# Nanobody variants against an OmpR/PhoB-type domain

How do you grip a protein surface where greasy side chains lie right beside charged ones? The first kind favors burial away from water, while the second resists it unless a polar partner is supplied. That is the problem posed by our target, an OmpR/PhoB-type domain-containing protein from Bacillales, whose site combines hydrophobic strand residues with arginine-bearing loops.

Here is the target: MYLDKDCYLDVSQEVLVKRGLRIHFSRIQFRILERLAQDICRPVSSEEIIAYAWGPHSLVSKDELYVYINRIRNRLEDNPKKPKYLLSVRGYGYILFQRVKDTDLLKKH

And here is our starting binder, a nanobody of 115 residues: QLQLVESGGGLVQAGGSMRLSCAASRNIFLYELGWHRQAPGKQRELVAKILIKSTTYADSVKGRFTISRDNTKNTVYLQMNSLKVEDTAVYYCAAFSLIGDGYYWGQGTQVTVSS

Backbone model:
Amino acid sequence: MYLDKDCYLDVSQEVLVKRGLRIHFSRIQFRILERLAQDICRPVSSEEIIAYAWGPHSLVSKDELYVYINRIRNRLEDNPKKPKYLLSVRGYGYILFQRVKDTDLLKKH
Amino acid sequence: QLQLVESGGGLVQAGGSMRLSCAASRNIFLYELGWHRQAPGKQRELVAKILIKSTTYADSVKGRFTISRDNTKNTVYLQMNSLKVEDTAVYYCAAFSLIGDGYYWGQGTQVTVSS
Repeated sequence: MYLDKDCYLDVSQEVLVKRGLRIHFSRIQFRILERLAQDICRPVSSEEIIAYAWGPHSLVSKDELYVYINRIRNRLEDNPKKPKYLLSVRGYGYILFQRVKDTDLLKKH
Repeated sequence: QLQLVESGGGLVQAGGSMRLSCAASRNIFLYELGWHRQAPGKQRELVAKILIKSTTYADSVKGRFTISRDNTKNTVYLQMNSLKVEDTAVYYCAAFSLIGDGYYWGQGTQVTVSS
């Protein structure tokens, strides 16, 4: 899945390819990204993310999720303090954005 | 850049119903949407707001007013039932970005409730 022309999320290998560099995530970090990617460009609630990443009966807090979001941003974002792809949705959860149109991605095949 | 246009206001008798609409010029699903009102000589006050799945109402309108949204039409609604003279005000649509700093208001629509 392309997030940008130079940024590809490989779900099967659990890696990010950013400007030609392969970046691995922890299993929890990857499951968070995977859940967000299932609803790319649409907000996912913190509760849904936690249930997917840690399981439906997890006691993981939204504060702990925030720690993992920051770790993901440090690898994913050019500037983690001004994210372009993994954004907070105030009062709800998180969203993973795609910065290229699907038509443009298909043309690269 | 987001433009909001209210419609549906007018004159209604006490105990009546009215539905306000607010059409947005762009996609609204990443915005908190709300209705505010301002009576003559009073400060603007929140009436209702909707954030994705959650709603909040002012105490004075609970049980009488319902906020809803249609993301496919980029429109937010305010259904007003059991209207009272004290509901007389200019009603404003507002949108606040959930992922940025955008804050937008419509021009308002007059609602007048006669006894």

Numbering runs sequentially along each chain, without an antibody scheme. Every structure and binding effect I describe is a computed prediction, not a measurement.

At the start, all three of the binder's recognition loops reach the target. In CDR1, F29 lies against target R42 and P43, and L30 against target P43, I95 and F97. In CDR2, L51 and I52 meet target Y92, with I52 also touching P43. In CDR3, S97 and L98 hydrogen-bond to target R90, while L98 and I99 between them cover target L87, V89, R90 and F97. Each candidate is made by mutating the best design so far.

Candidate 1. We begin with F29D and T55P. F29 rests on target R42 and P43, while T55, in CDR2, has no lasting contact. The binder bearing both mutations is predicted to stick better than the starting design, so both are carried forward. Neither new residue holds on to the target, although binder L51 picks up a contact with target G91. The contacts offer no clear explanation, and we cannot credit either mutation alone.

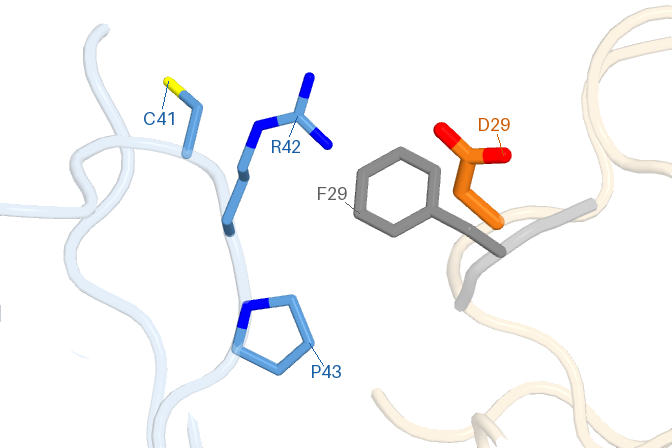
F29D beside target C41, R42 and P43, with the old side chain in gray, the new one in orange and target residues in blue. These views use one predicted model apiece and draw its polar contacts as dashes; only those that persist from model to model count as bonds in the text.

Candidate 2. Next come L51F and I52V in CDR2, where L51 now touches target G91 and I52 touches target Y92. It seems that this pair, placed in the best design so far, is strongly unfavorable to predicted binding. No reliable bound arrangement emerges. Enlarging one side chain while shortening its neighbor may spoil a close fit.

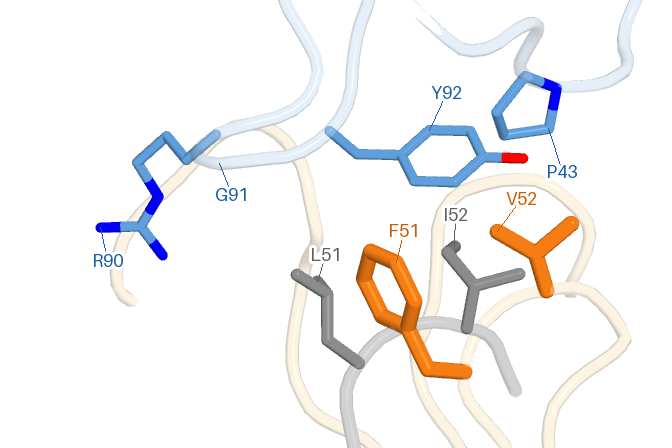
L51F and I52V with target P43, R90, G91 and Y92.

Candidate 3. Here L51F is paired with L98F. L51 meets target G91, and L98, in CDR3, lies against target V89 and R90, with a hydrogen bond joining its backbone to that of R90. The pair appears highly detrimental to modelled binding. The binder's placement becomes uncertain. Phenylalanine is hydrophobic like leucine, but its rigid ring may be too bulky at either position.

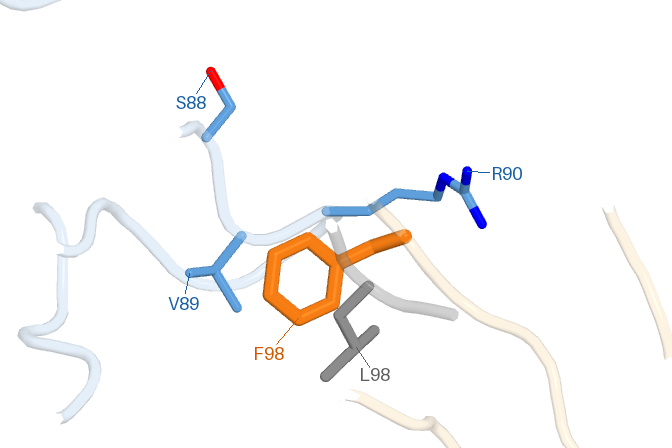
L98F, overlaid on the earlier design's pose, with target S88, V89 and R90.

Candidate 4. Now take I52Y and S97W. I52 leans on target Y92, and S97 has a backbone hydrogen bond with target R90. This binder is expected to stick far worse than the best design so far. There is no dependable complex to inspect, but both mutations add large rings, so crowding is a plausible cause.

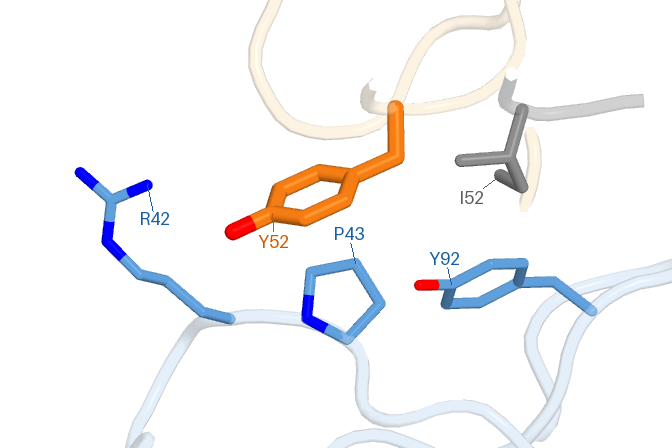
I52Y with target R42, P43 and Y92.

Candidate 5. K53G changes a CDR2 residue with no regular target partner, and G100S changes a CDR3 residue that makes a backbone hydrogen bond to target R90. Together they seem very unfavorable to computed binding. The binder finds no convincing position. Glycine permits backbone angles that other residues resist, so adding one could loosen CDR2, and removing one could distort CDR3.

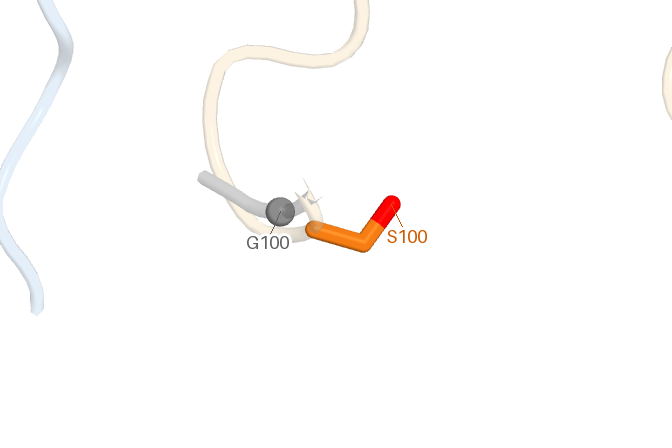
G100S, superimposed on the earlier design's pose.

Candidate 6. With L30D and L51H, we replace the CDR1 leucine that touches target P43 and I95 and the CDR2 leucine that touches target G91. These mutations appear severely detrimental to predicted binding. Their contacts cannot be assigned with confidence. Burying aspartate against hydrocarbon would be costly, though the polar histidine ring may also be responsible.

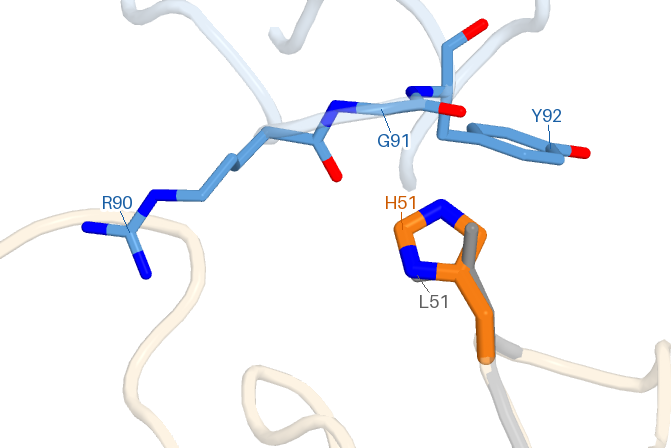
L51H, placed on the earlier design's pose, with target R90, G91 and Y92.

Candidate 7. D29L stands alone, at a CDR1 position where aspartate makes no persistent contact. The binder bearing it is predicted to stick about as well as the best design so far, and we keep D29. The leucine does reach target P43, yet that contact brings no evident gain. I infer that hydrophobic packing from position 29 matters little.

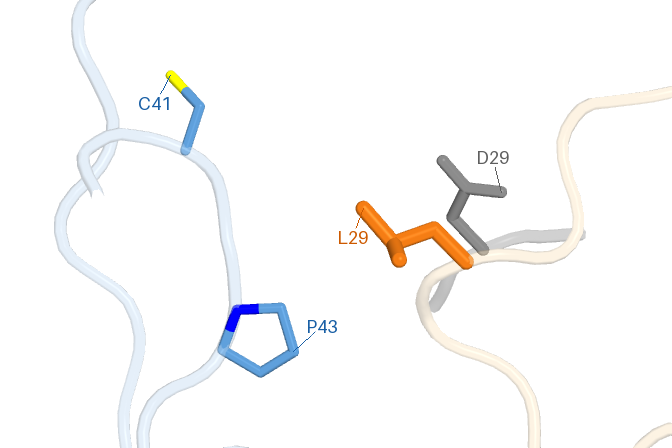
D29L with target C41 and P43.

Candidate 8. L30P and I52P put proline into CDR1 and CDR2, where L30 covers target P43 and I95 and I52 meets target Y92. In the prediction, the combination seems deeply unfavorable to binding. No well-defined complex results. Proline restricts the backbone and removes its amide hydrogen, so either loop might change shape as well as lose side-chain reach.

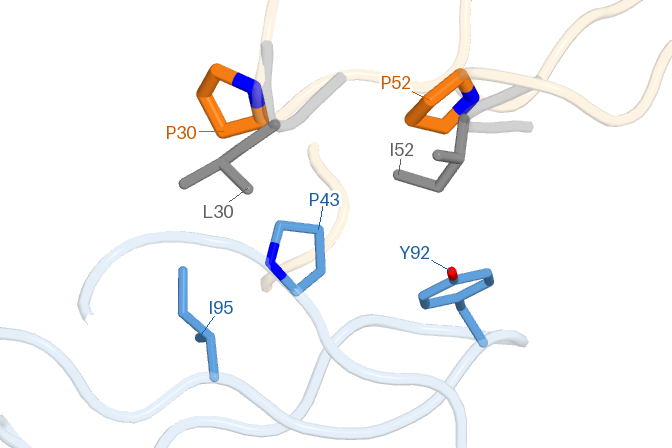
L30P and I52P, overlaid on the earlier design's pose, with target P43, Y92 and I95.

Candidate 9. Back in CDR3, we have S97D and L98F. Both original residues hydrogen-bond to target R90, and L98 also nestles against it and target V89. The mutations appear very harmful to modelled binding. You might imagine aspartate pairing with the arginine, but no trustworthy structure supports that. The new charge or the larger ring may disturb the alignment of the backbones.

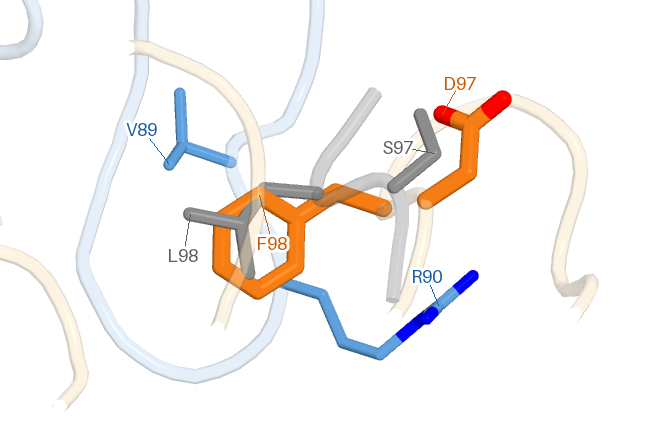
S97D and L98F, set on the earlier design's pose, with target V89 and R90.

Candidate 10. S97M and L98T alter the same two residues facing target V89 and R90. The resulting binder is computed to hold far less well than the best design so far. Its position on the target is unresolved. Methionine needs more room than serine, and threonine offers less hydrocarbon than leucine; either could upset this stretch of CDR3.

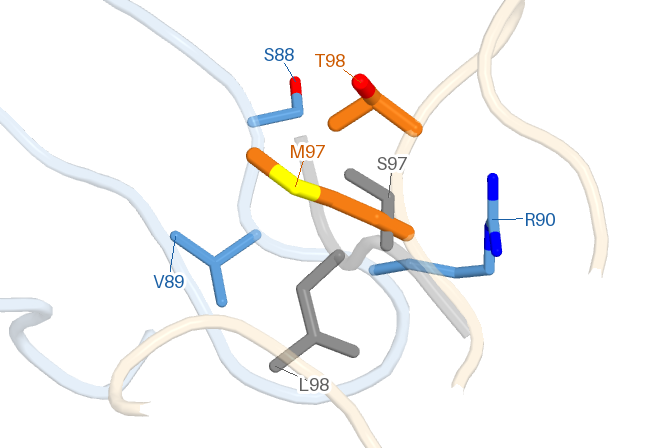
S97M and L98T, superimposed on the earlier design's pose, with target S88, V89 and R90.

Candidate 11. L98E changes only the leucine that lies along target V89 and R90. It seems that this mutation by itself is strongly unfavorable to predicted binding. We get no credible binding geometry. Glutamate could in principle make the same backbone hydrogen bond, so the side chain probably matters: a charge seems a poor substitute for leucine's packing, even with an arginine nearby.

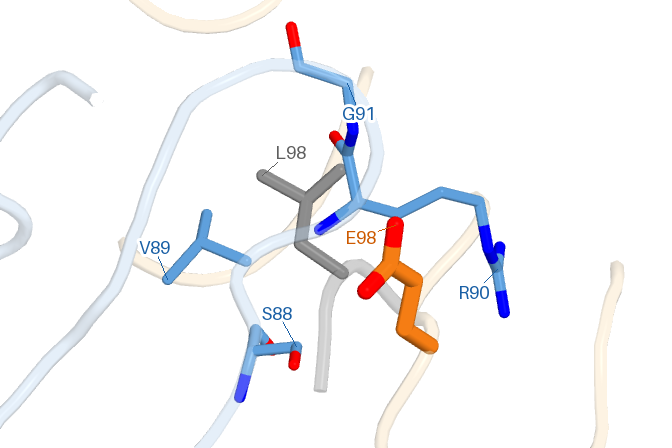
L98E, overlaid on the earlier design's pose, with target S88, V89, R90 and G91.

Candidate 12. D29L returns, now with I52F. D29 has no stable partner, while I52 sits against target Y92. The pair appears highly detrimental to computed binding, and leaves the binder without a clear placement. Since D29L alone made little difference, suspicion falls on the phenylalanine.

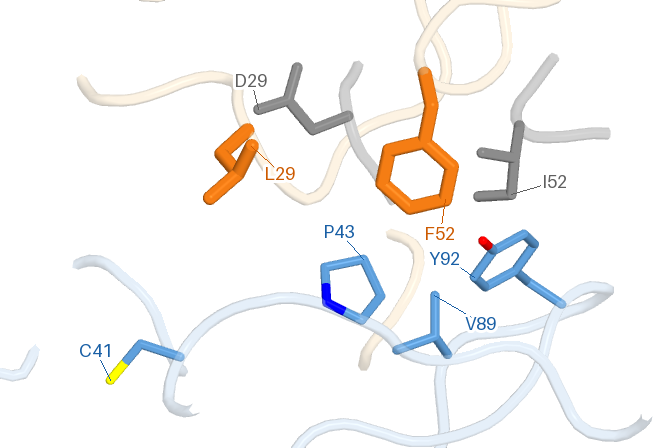
D29L and I52F with target C41, P43, V89 and Y92.

Candidate 13. Now I52F comes alone, replacing the isoleucine beside target Y92. This binder is predicted to stick far worse than the best design so far. Again the bound arrangement is uncertain, so this mutation is enough to produce the loss. The position probably calls for a particular shape, with isoleucine's branched chain fitting where a flat ring does not.

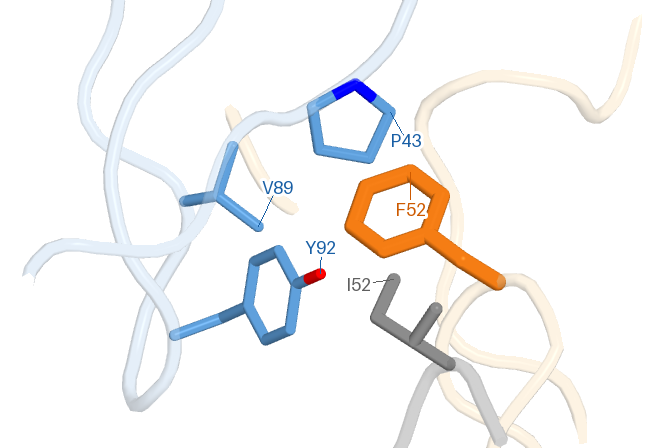
I52F with target P43, V89 and Y92.

Candidate 14. I52N and S97Q introduce amides in place of the isoleucine touching target Y92 and the serine bonded to target R90. Placed in the best design so far, they seem very unfavorable to modelled binding. No reliable contacts can be read. Asparagine is near isoleucine in size but polar, and may forfeit its packing; the longer glutamine could contribute too.

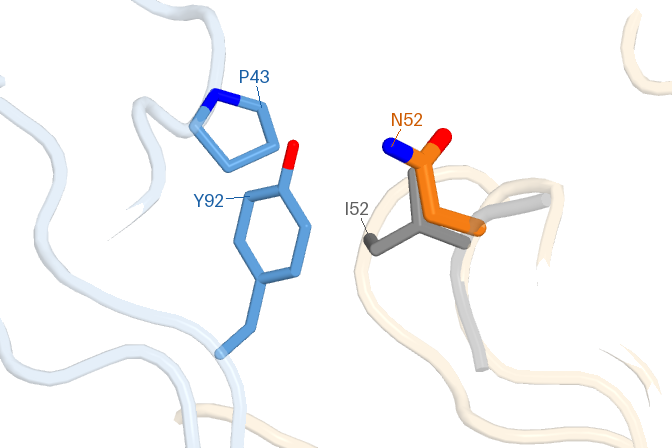
I52N, set on the earlier design's pose, with target P43 and Y92.

Candidate 15. Here I52F joins F96E. I52 contacts target Y92, and F96, in CDR3, only grazes target R90. The combination appears severely detrimental to predicted binding. Yet F52 lies against target P43, V89 and Y92, and E96 forms a salt bridge with target R90, while binder L51 loses target G91. These contacts hardly explain so large a drop. I52F was damaging alone, and an attractive-looking salt bridge evidently does not rescue it.

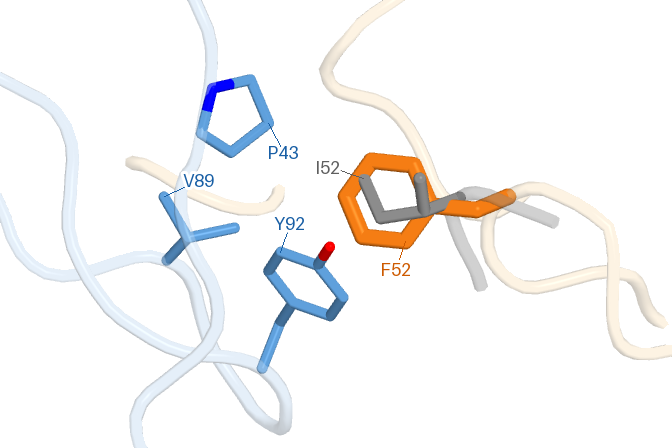
I52F near target P43, V89 and Y92.

Candidate 16. I52F now comes with F96I, again changing the residue against target Y92 and the one brushing target R90. The binder bearing them is expected to stick much worse than the best design so far. It has no convincing seat on the target. I52F could account for that, so we learn little about isoleucine at position 96.

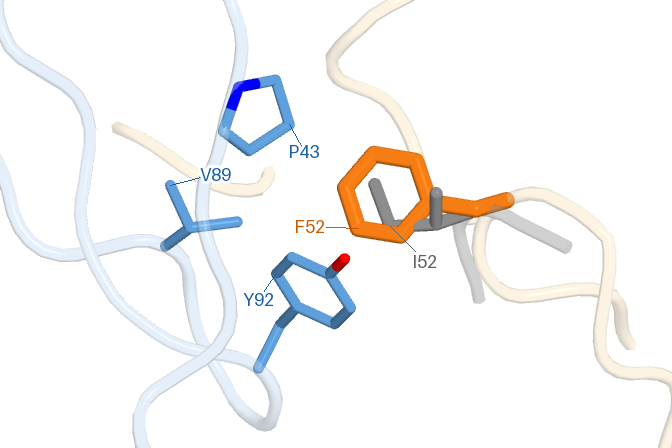
I52F alongside target P43, V89 and Y92.

Candidate 17. Consider L30W and F96Y. L30 rests on target P43 and I95, and F96 makes only glancing contact with target R90. It seems that this pair is favorable to predicted binding, and both mutations are carried forward. W30 lies against target F97, and Y96 hydrogen-bonds to target R90. The broad indole plausibly suits that hydrophobic patch, while tyrosine keeps the ring and adds a hydroxyl for the arginine. We cannot separate their contributions.

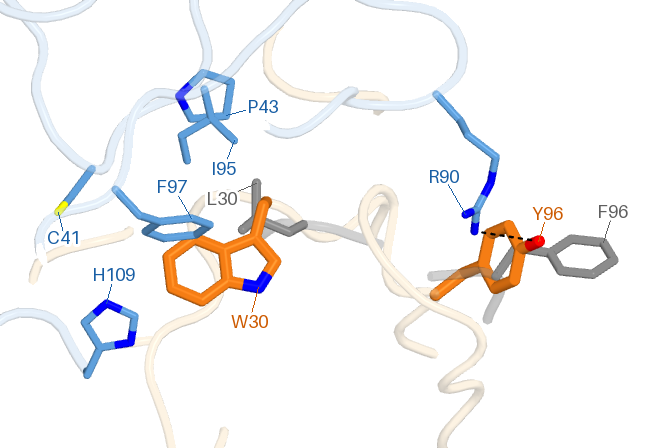
L30W and F96Y with target residues including P43, R90, I95 and F97.

Candidate 18. Y103K replaces a CDR3 tyrosine that has no sustained contact with the target. The mutation appears beneficial to computed binding, and it joins the best design so far. The lysine has no steady partner either, so the contacts do not explain the gain. An indirect effect on loop shape or overall charge is possible.

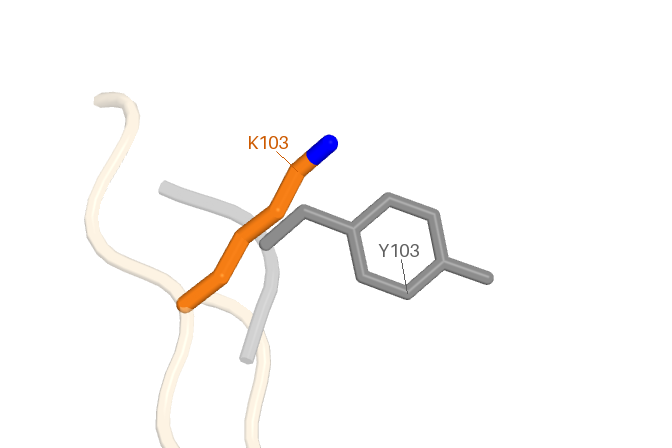
Y103K in the binder.

Candidate 19. W30L restores the earlier leucine, alongside G100D. W30 now covers target I95 and F97, and G100 has its backbone hydrogen bond to target R90. This binder is predicted to stick far worse than the best design so far, so neither mutation is kept. L30 touches target P43, I95 and F97, and D100 retains the hydrogen bond, but the binder shifts: its L51 loses target Y92, and its I99 loses target L87 and V89. That lost packing probably matters, though either mutation could cause the shift.

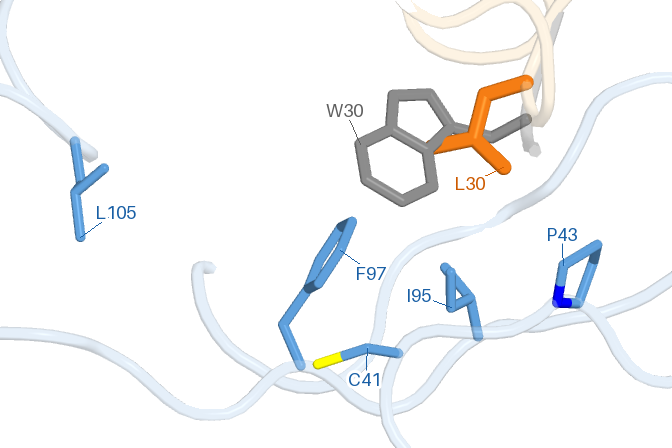
W30L with target C41, P43, I95, F97 and L105.

The best design overall is candidate 18, which carries F29D, L30W, T55P, F96Y and Y103K. It is predicted to bind far better than the start, with moderate confidence in its modelled interface.

Here is its sequence: QLQLVESGGGLVQAGGSMRLSCAASRNIDWYELGWHRQAPGKQRELVAKILIKSPTYADSVKGRFTISRDNTKNTVYLQMNSLKVEDTAVYYCAAYSLIGDGKYWGQGTQVTVSS

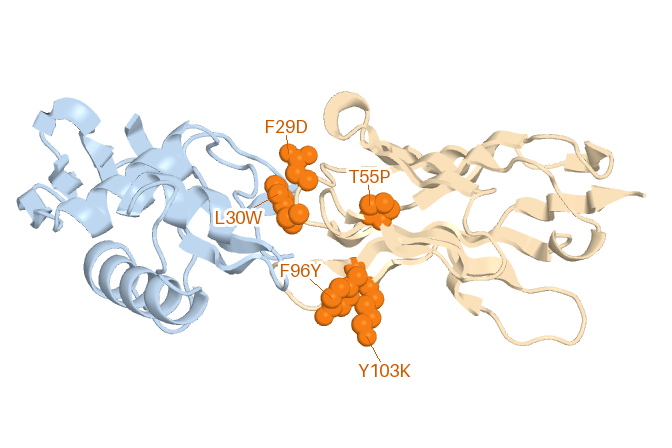
The whole final complex, with the target in pale blue, the binder in pale orange and side chains that differ from the start as orange spheres.

So what does this target want from a binder? The predictions favor closely fitted hydrophobic side chains, together with hydrogen bonds to target R90. In CDR3, that means L98 against target V89 and I99 against target L87, V89 and F97, while the arginine is held by binder Y96 and by backbone hydrogen bonds with L98 and G100. In CDR2, they favor the aliphatic L51 and I52 against target Y92, with I52 also reaching target P43. In CDR1, there is room for tryptophan at position 30, over target I95 and F97, although its gain is seen only together with Y96. Away from the steady contacts, position 29 accepts aspartate or leucine, and lysine is preferred to tyrosine at 103 for reasons that remain unclear.

The clearest things to avoid are phenylalanine at binder position 52 and glutamate at 98, each very costly to predicted binding on its own. With less certainty, because those mutations come in pairs, the predictions also favor keeping L51, the small S97 and the flexible G100, and keeping aspartate and proline away from position 30. And although target R90 is positively charged, no candidate that adds an acid to CDR3 comes out ahead. The predictions favor meeting that arginine with neutral hydrogen-bonding groups while preserving the packing around it.